# A nanobody against glutaredoxin, substitution by substitution

A leucine on one helix of the target, a glutaredoxin from Gammaproteobacteria, lies against three alanines of the starting nanobody. Beside this helix, strands and loops offer a mixture of nonpolar and charged side chains.

Target sequence: MRLTLFQRDHCHLCDLAYEVLVAAGVPDFDPVWIDGDAALEALYGMRIPVLRREDTAAELDWPFAADAVRQFLATS

Starting nanobody: QLQLVESGGGLVQAGGSMRLSCAASGSIRSYIMGWHRQAPGKQRELVAAIAGDFTAYDDSVKGRFTISRDNTKNTVYLQMNSLKVEDTAVYYCARYDRSYGLEIYWGQGTQVTVSS

A model of the two together, with the target as the first chain:
């Protein structure tokens, strides 16, 4: 399962999201910084950090805790 | 190779409507897709983007343009209403690909000309 974490540079909430992903047992994800990209800023700028499943295109908006992440990943 | 083919452009009077289509040669389901435009002598600018159920628009088109997609046809649409002369541009479809970082694949473009 490929996962993307949309984030910004110098983002406290993004740092918290990393901690949540570790607590949820997520072994790997692709970080994507939205800074300076017009489409990503428009789509995610007020929502970050955002976790995205690349297999389903489903997204999980902040705030999320470890149990919400596990449920999100378990959905088919 | 991924191919993005825009269609539906042409000449339309101000206040009119037009629908652009972007047919992809591969799946669009899990990709961020967008429409950009480039007026003569200007930089290519974002018009609209779609990711999953979320859409975003440049302020200049909010309320007038709607991006949508049909994953079964691998096609992205741009419905343009209340067209203005300043909407005149070449419109490009884009697919955001994460294979080698965040790369953007562009179509060849379709001309939209809005006459007063």
């Amino acid at each position: 399962m490929r996962l993307t974490l949309f984030q910004r540079d110098h983002c406290h909430l993004c740092d918290l999201a990393y901690e949540v992903l570790v607590a949820a047992g997520v072994p790997d994800f692709d970080p994507v910084w939205i800074d300076g990209d017009a489409a990503l800023e428009a789509l995610y700028g007020m929502r970050i950090p955002v976790l995205r499943r690349e297999d389903t295109a489903a997204e999980l908006d902040w705030p999320f805790a470890a149990d919400a992440v596990r449920q999100f990943l378990a959905t088919s | 190779q991924l191919q993005l083919v825009e269609s539906g452009g042409g000449l339309v009077q101000a206040g009119g409507s037009m629908r652009l289509s972007c047919a992809a040669s591969g799946s669009i389901r899990s990709y961020i897709m967008g429409w950009h435009r480039q007026a003569p002598g200007k930089q290519r600018e974002l018009v609209a983007a779609i990711a999953g159920d979320f859409t975003a628009y440049d302020d200049s088109v909010k309320g007038r343009f709607t991006i949508s997609r049909d994953n079964t046809k691998n096609t992205v649409y741009l419905q343009m209403n209340s067209l203005k002369v300043e909407d005149t541009a070449v419109y490009y479809c884009a697919r955001y690909d994460r294979s080698y970082g965040l790369e953007i694949y562009w179509g060849q473009g379709t001309q939209v000309t809005v006459s007063s």

Residues are numbered sequentially along each chain, not by an antibody scheme. Every structure and binding outcome here is computed rather than measured. Each design is made from the best one so far, the incumbent, and compared with it.

## I50D

Ile50, in the binder's second complementarity-determining region (CDR2), only grazes that helical leucine, target Leu43. Applied to this binder, I50D is predicted to be severely detrimental to binding. The variant has no reliable bound pose. So slight a contact hardly explains the loss, and isoleucine may instead support the nanobody's own fold.

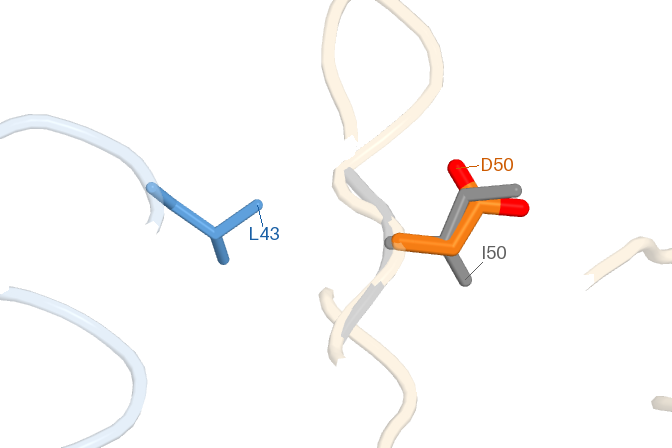
I50D is overlaid on the earlier pose near target Leu43, with the old side chain gray, the new one orange and the target blue. Each close-up shows one of several predicted models, with close polar atoms joined by dashes; only those that persist from model to model count as bonds in the text.

## A51F

Ala51 of CDR2 rests on target Leu43. In the prediction, A51F renders the binder far less sticky toward the target. No convincing complex emerges, probably because a phenyl ring cannot fit where a methyl group meets the helix.

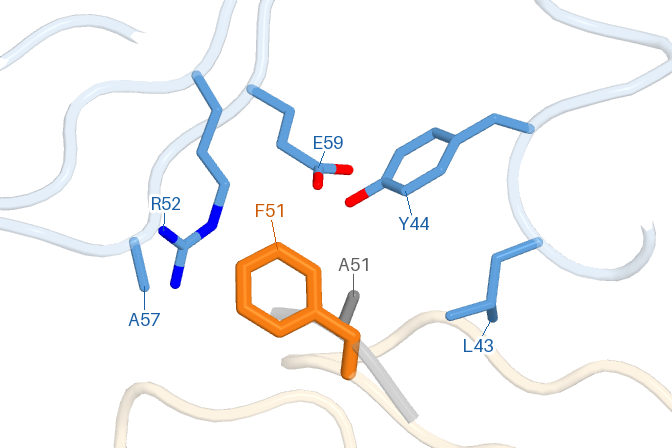
A51F is shown with target Leu43, Tyr44, Arg52, Ala57 and Glu59.

## Y96F

Tyr96, in the binder's CDR3, lies against target Ala39. When Y96F is introduced, the modelled complex is much weaker and its geometry uncertain. Only a hydroxyl is removed, which suggests that a polar tip matters here, although the Ala39 contact does not reveal why.

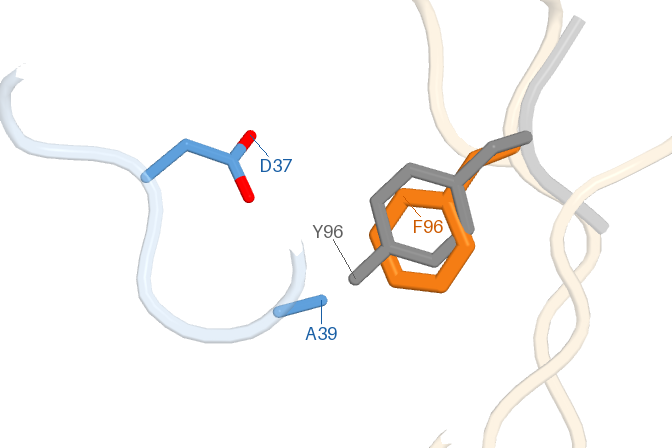
Y96F is shown with target Asp37 and Ala39.

## F54R and L102I

Phe54 of CDR2 leans on target Arg47, and Leu102 of CDR3 on target Leu40. The F54R/L102I variant looks, by computation, like a better binder than the incumbent, and both substitutions are carried forward.

Binder Arg54 stays against Arg47 despite their like charges, and forms salt bridges with target Glu59 and Asp61. Binder Ile102 keeps the Leu40 contact and also reaches target Val32. The gain could come from charge pairing, broader nonpolar packing or both.

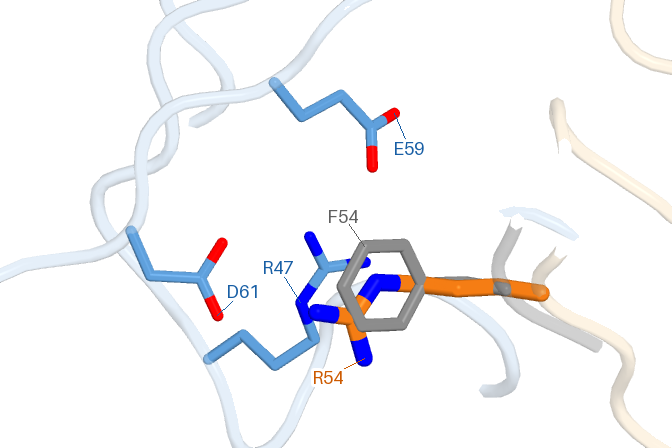
F54R is shown with target Arg47, Glu59 and Asp61.

## A49Y and R54Y

In CDR2, Ala49 touches target Leu43, while Arg54 meets target Arg47, Glu59 and Asp61. The predicted effect of A49Y with R54Y is strongly unfavorable, and the binder cannot be placed with confidence. Tyrosine may crowd the helix at position 49 and cannot form salt bridges at 54, but the two costs are not separable here.

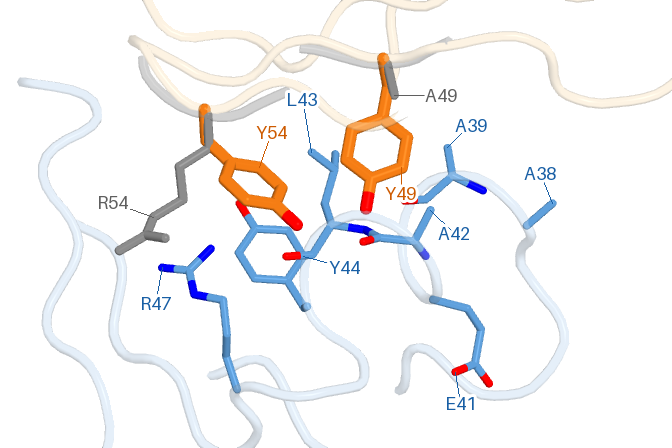
A49Y and R54Y are overlaid on the earlier pose near target Ala39, Ala42, Leu43 and Arg47.

## A49F

A49F alone replaces the binder methyl group that Ala49 sets against target Leu43. Predicted binding strength seems far lower than for the incumbent, with no dependable pose. Since binder Arg54 is retained, a ring at position 49 is enough to do harm, probably by keeping the helix from approaching closely.

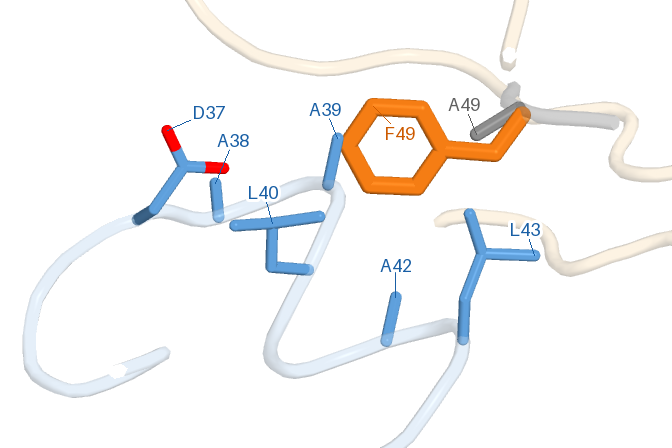
A49F is overlaid on the earlier pose near target Ala38, Ala39, Ala42 and Leu43.

## S30T

Ser30, in the binder's CDR1, makes a backbone hydrogen bond to target Arg52. S30T is predicted to be beneficial for binding and joins the incumbent. Threonine preserves that bond and adds packing against target Thr56 and Ala57. Its extra methyl group plausibly fills a small gap without disturbing the backbone.

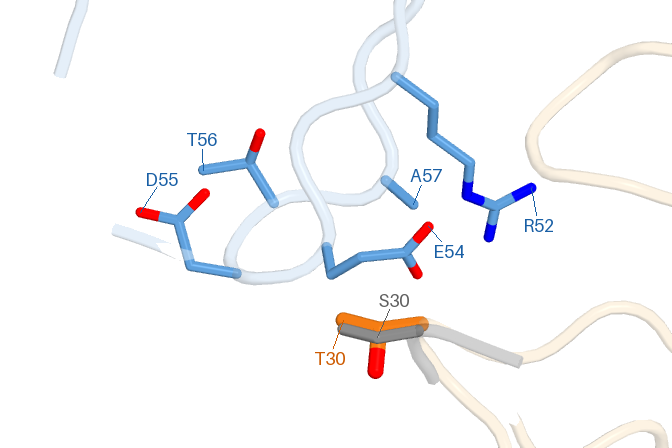
S30T is shown with target Arg52, Glu54, Asp55, Thr56 and Ala57.

## R29G and Y96F

Arg29 of CDR1 brushes target Asp55, Thr56 and Ala57, and binder Tyr96 rests on target Ala39. Together, R29G and Y96F are expected to render the binder much less sticky, and no trustworthy pose results. Glycine might loosen CDR1, but Y96F has already caused a large predicted loss alone, so little can be concluded about position 29.

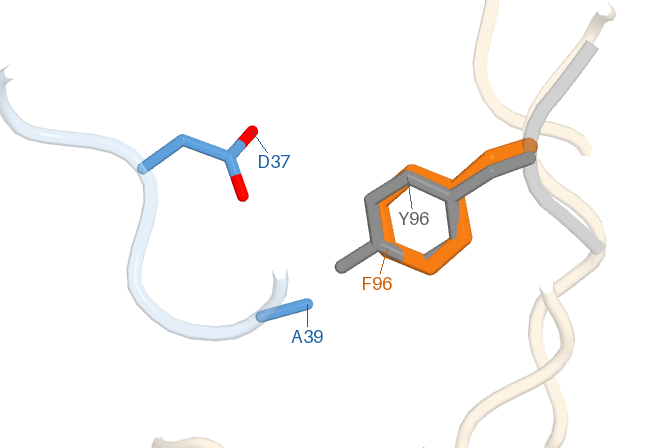
The Y96F substitution of this pair is shown with target Asp37 and Ala39.

## R54D and R98D

Binder Arg54 lies against target Arg47, beside the acidic Glu59 and Asp61. Arg98 of CDR3 forms a salt bridge with target Glu54 and a backbone hydrogen bond to target Arg2, and sits near target Arg52. When R54D and R98D are introduced, the computed complex is far weaker, with no well-defined arrangement. Both reversals put a short acid near target carboxylates, so repulsion is a reasonable explanation at either site.

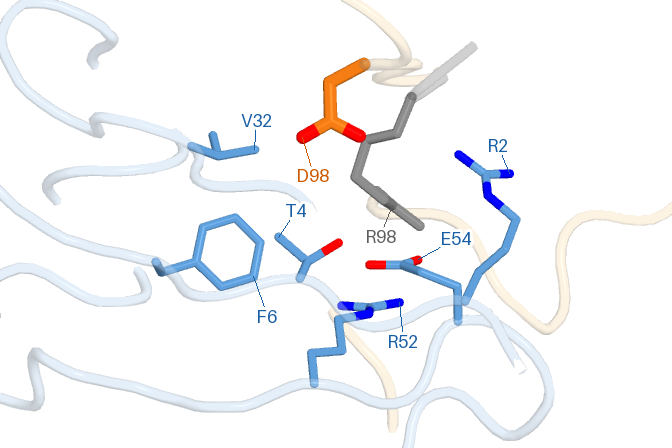
R98D is overlaid on the earlier pose near target Arg2, Thr4, Arg52 and Glu54.

## I32L and Y96V

Ile32 of CDR1 contacts target Tyr44, and binder Tyr96 contacts target Ala39. The I32L/Y96V variant looks like a far worse binder than the incumbent in the prediction, and its contacts cannot be assigned reliably. Leucine moves a branch point, while valine gives up both reach and polarity. Either could spoil the fit against the helix.

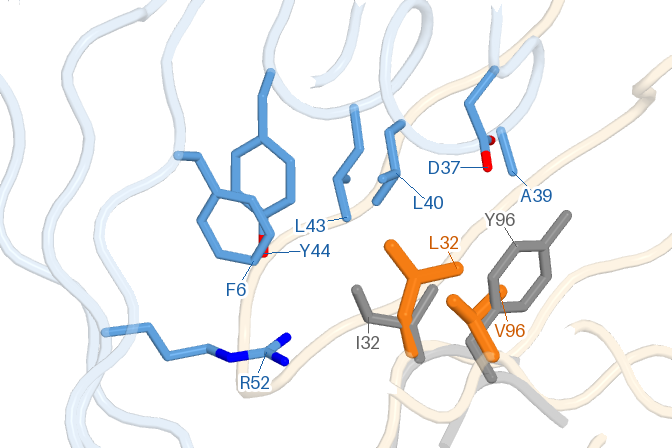
I32L and Y96V are shown with target Phe6, Ala39, Leu43 and Tyr44.

## Y31H

Tyr31 of CDR1 makes only glancing contact with target Arg52. The computed effect of Y31H is favorable, and the substitution is kept.

Histidine touches Arg52 just as lightly. Elsewhere, binder Arg98 now lies near the charge of target Arg2 instead of Arg52, and binder Ile102 loses contact with target Leu40. These shifts do not explain the gain.

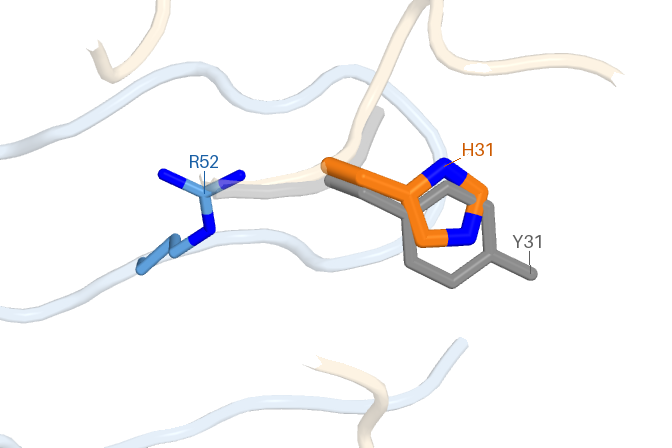
Y31H is shown with target Arg52.

## I50W and I102D

Binder Ile50 skims target Leu43, and binder Ile102 sits against target Val32. With I50W and I102D, predicted binding strength seems far below the incumbent's, and no credible pose is found. Tryptophan may be too bulky for its place in CDR2, while aspartate brings a charge to a nonpolar contact. Either could account for the result.

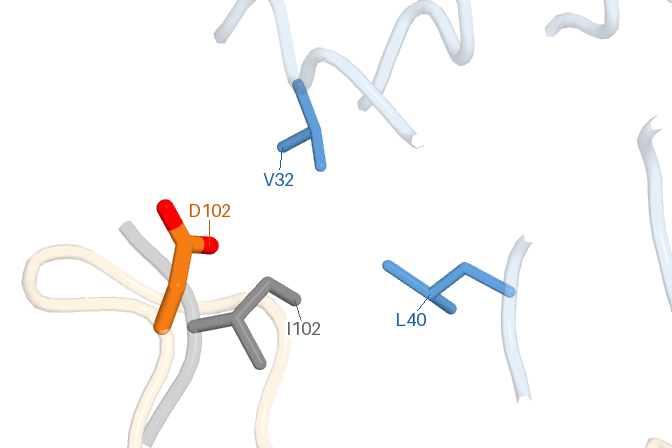
I102D is overlaid on the earlier pose near target Val32 and Leu40.

## A49V and T55D

In CDR2, Ala49 now touches target Ala39 and Leu43, while Thr55 only just reaches Leu43. Applied together, A49V and T55D are predicted to be detrimental to binding.

Binder Val49 keeps both contacts, binder Asp55 finds no lasting partner, and binder Ile32 gains contact with target Leu43. Valine appears easier to accommodate than a ring, although crowding, the added charge or both may still carry a cost.

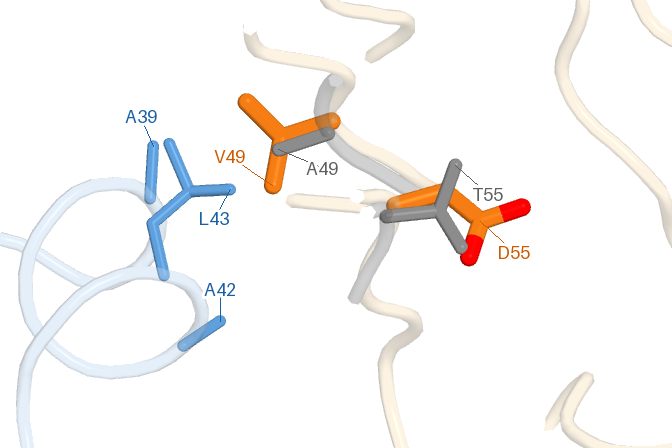
A49V and T55D are shown with target Ala39, Ala42 and Leu43.

## T30K

Binder Thr30 fits against target Thr56 and Ala57 and makes a backbone hydrogen bond to target Arg52. As modelled, T30K renders the binder much less sticky.

Lysine retains the Arg52 bond and the Ala57 contact, and it lies along target Asp55, hydrogen bonding to its backbone. The Thr56 contact is lost. The new bond probably cannot repay the cost of restraining a flexible chain and giving up threonine's compact fit.

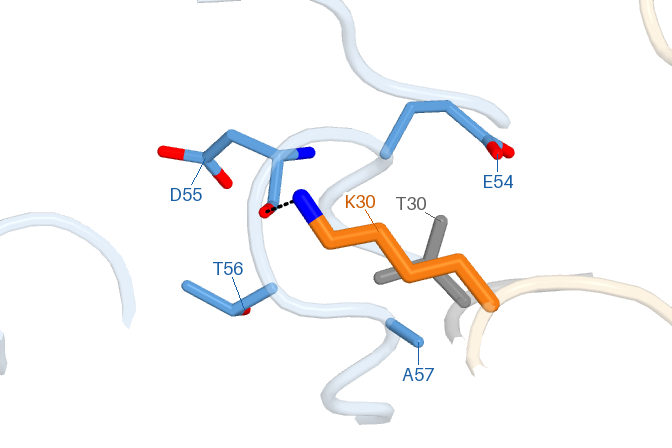
T30K is shown with target Glu54, Asp55, Thr56 and Ala57.

## R98K

Binder Arg98 now forms salt bridges with target Asp30 and Glu54, a hydrogen bond to target Thr4 and a backbone bond to target Arg2. When R98K is introduced, the predicted complex is weaker.

Lysine holds on to Thr4 and Asp30 but loses Glu54 and Arg2. Because the charge is unchanged, the difference may lie in arginine's broad, flat end, which spans more of this surface.

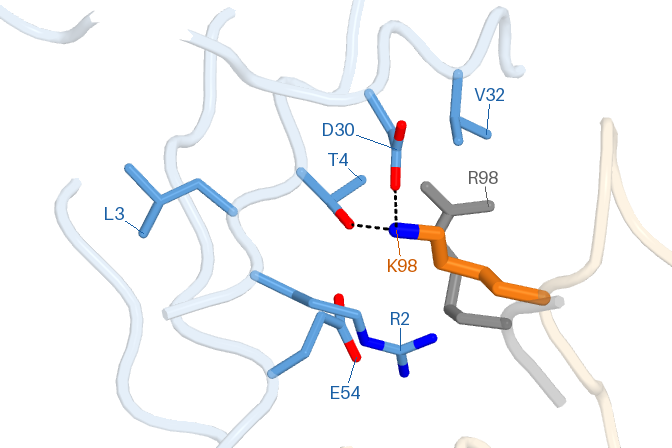
R98K is shown with target Arg2, Thr4, Asp30 and Glu54.

## R98F and S99L

Binder Arg98 links target Arg2, Thr4, Asp30 and Glu54, and its CDR3 neighbor Ser99 makes a backbone hydrogen bond to target Arg2. The R98F/S99L variant looks, by computation, like a far better binder than the incumbent and replaces it.

Binder Phe98 gives up the salt bridges and settles against target Thr4, Phe6, Val32 and Leu40. Binder Leu99 lies along target Arg2, and binder Ile102 gains contacts with target Asp37 and Leu40. Burying this largely nonpolar patch may be worth more than ion pairs that compete with water, although neither substitution can be credited alone.

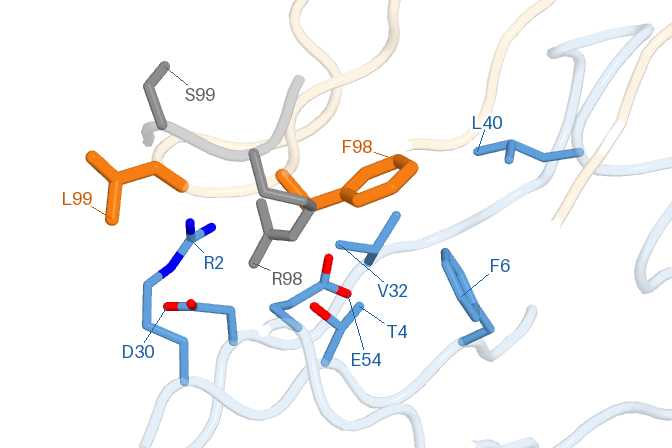
R98F and S99L are shown with target Arg2, Thr4, Phe6, Val32 and Leu40.

## I32F and A51R

Binder Ile32 touches target Tyr44 and Arg52, and binder Ala51 touches target Leu43. The predicted effect of I32F with A51R is strongly unfavorable, leaving the pose unresolved. Both enlarge side chains that already meet the target. Crowding at position 51 would agree with A51F, but the ring at 32 may also contribute.

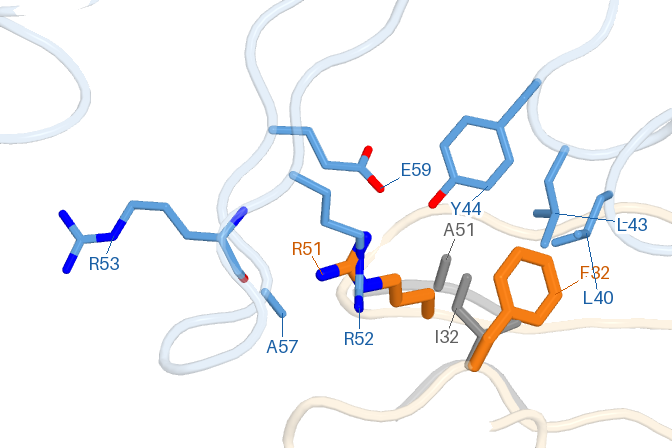
I32F and A51R are overlaid on the earlier pose near target Leu43, Tyr44 and Arg52.

## Y96R

Binder Tyr96 still lies against target Ala39. Predicted binding strength for the Y96R variant seems about level with the incumbent, which stays in place.

Arginine contacts target Asp37, Ala39 and Leu40 and forms a salt bridge with Asp37, perhaps offset by the cost of shedding water. Set beside the phenylalanine and valine designs, made in earlier backgrounds, this suggests that the position suits a long side chain with a polar end.

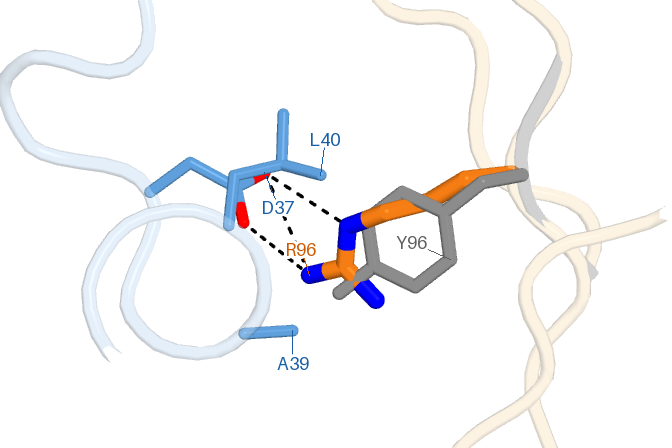
Y96R is shown with target Asp37, Ala39 and Leu40.

## S30T, Y31H, F54R, R98F, S99L and L102I together

The best design overall carries these six substitutions. It is predicted to bind far better than the starting nanobody, and its interface is modelled with confidence.

Final sequence: QLQLVESGGGLVQAGGSMRLSCAASGSIRTHIMGWHRQAPGKQRELVAAIAGDRTAYDDSVKGRFTISRDNTKNTVYLQMNSLKVEDTAVYYCARYDFLYGIEIYWGQGTQVTVSS

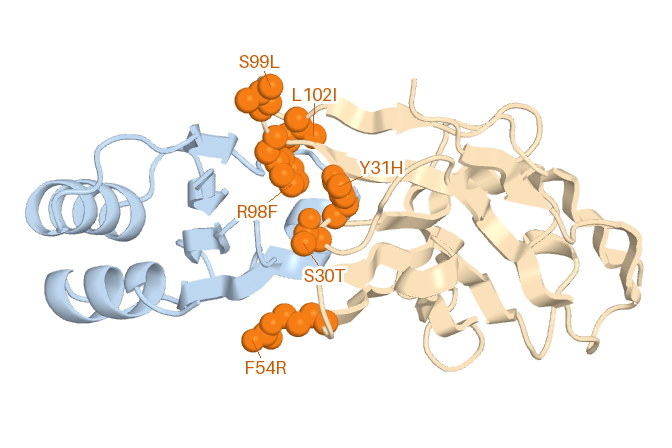
The final complex is shown with the target pale blue, the binder pale orange and the side chains that differ from the start as orange spheres.

## What this target wants from a binder

Against the target helix bearing Ala39 and Leu43, the predictions favor small side chains, with alanine at binder positions 49 and 51. Binder Ala56 and framework Leu46 also cover this helix but are never varied. Isoleucine remains the best-supported choice at binder positions 32 and 50.

Over target Phe6, Val32 and Leu40, they favor a nonpolar CDR3, with Phe98 and Ile102 on the patch and Leu99 alongside, though each of these enters as part of a pair. Binder position 96 accepts tyrosine or arginine, both long and polar at the tip. At the margins, the favored binder has a compact Thr30 against target Thr56 and Ala57, and Arg54 paired with target Glu59. Binder His31 helps for reasons that remain unclear.

The predictions argue against rings at binder positions 49 and 51, aspartate at 50, phenylalanine at 96 and lysine at 30 or 98. Acids at 54, 98 and 102 are also suspect, although that evidence comes only from paired substitutions.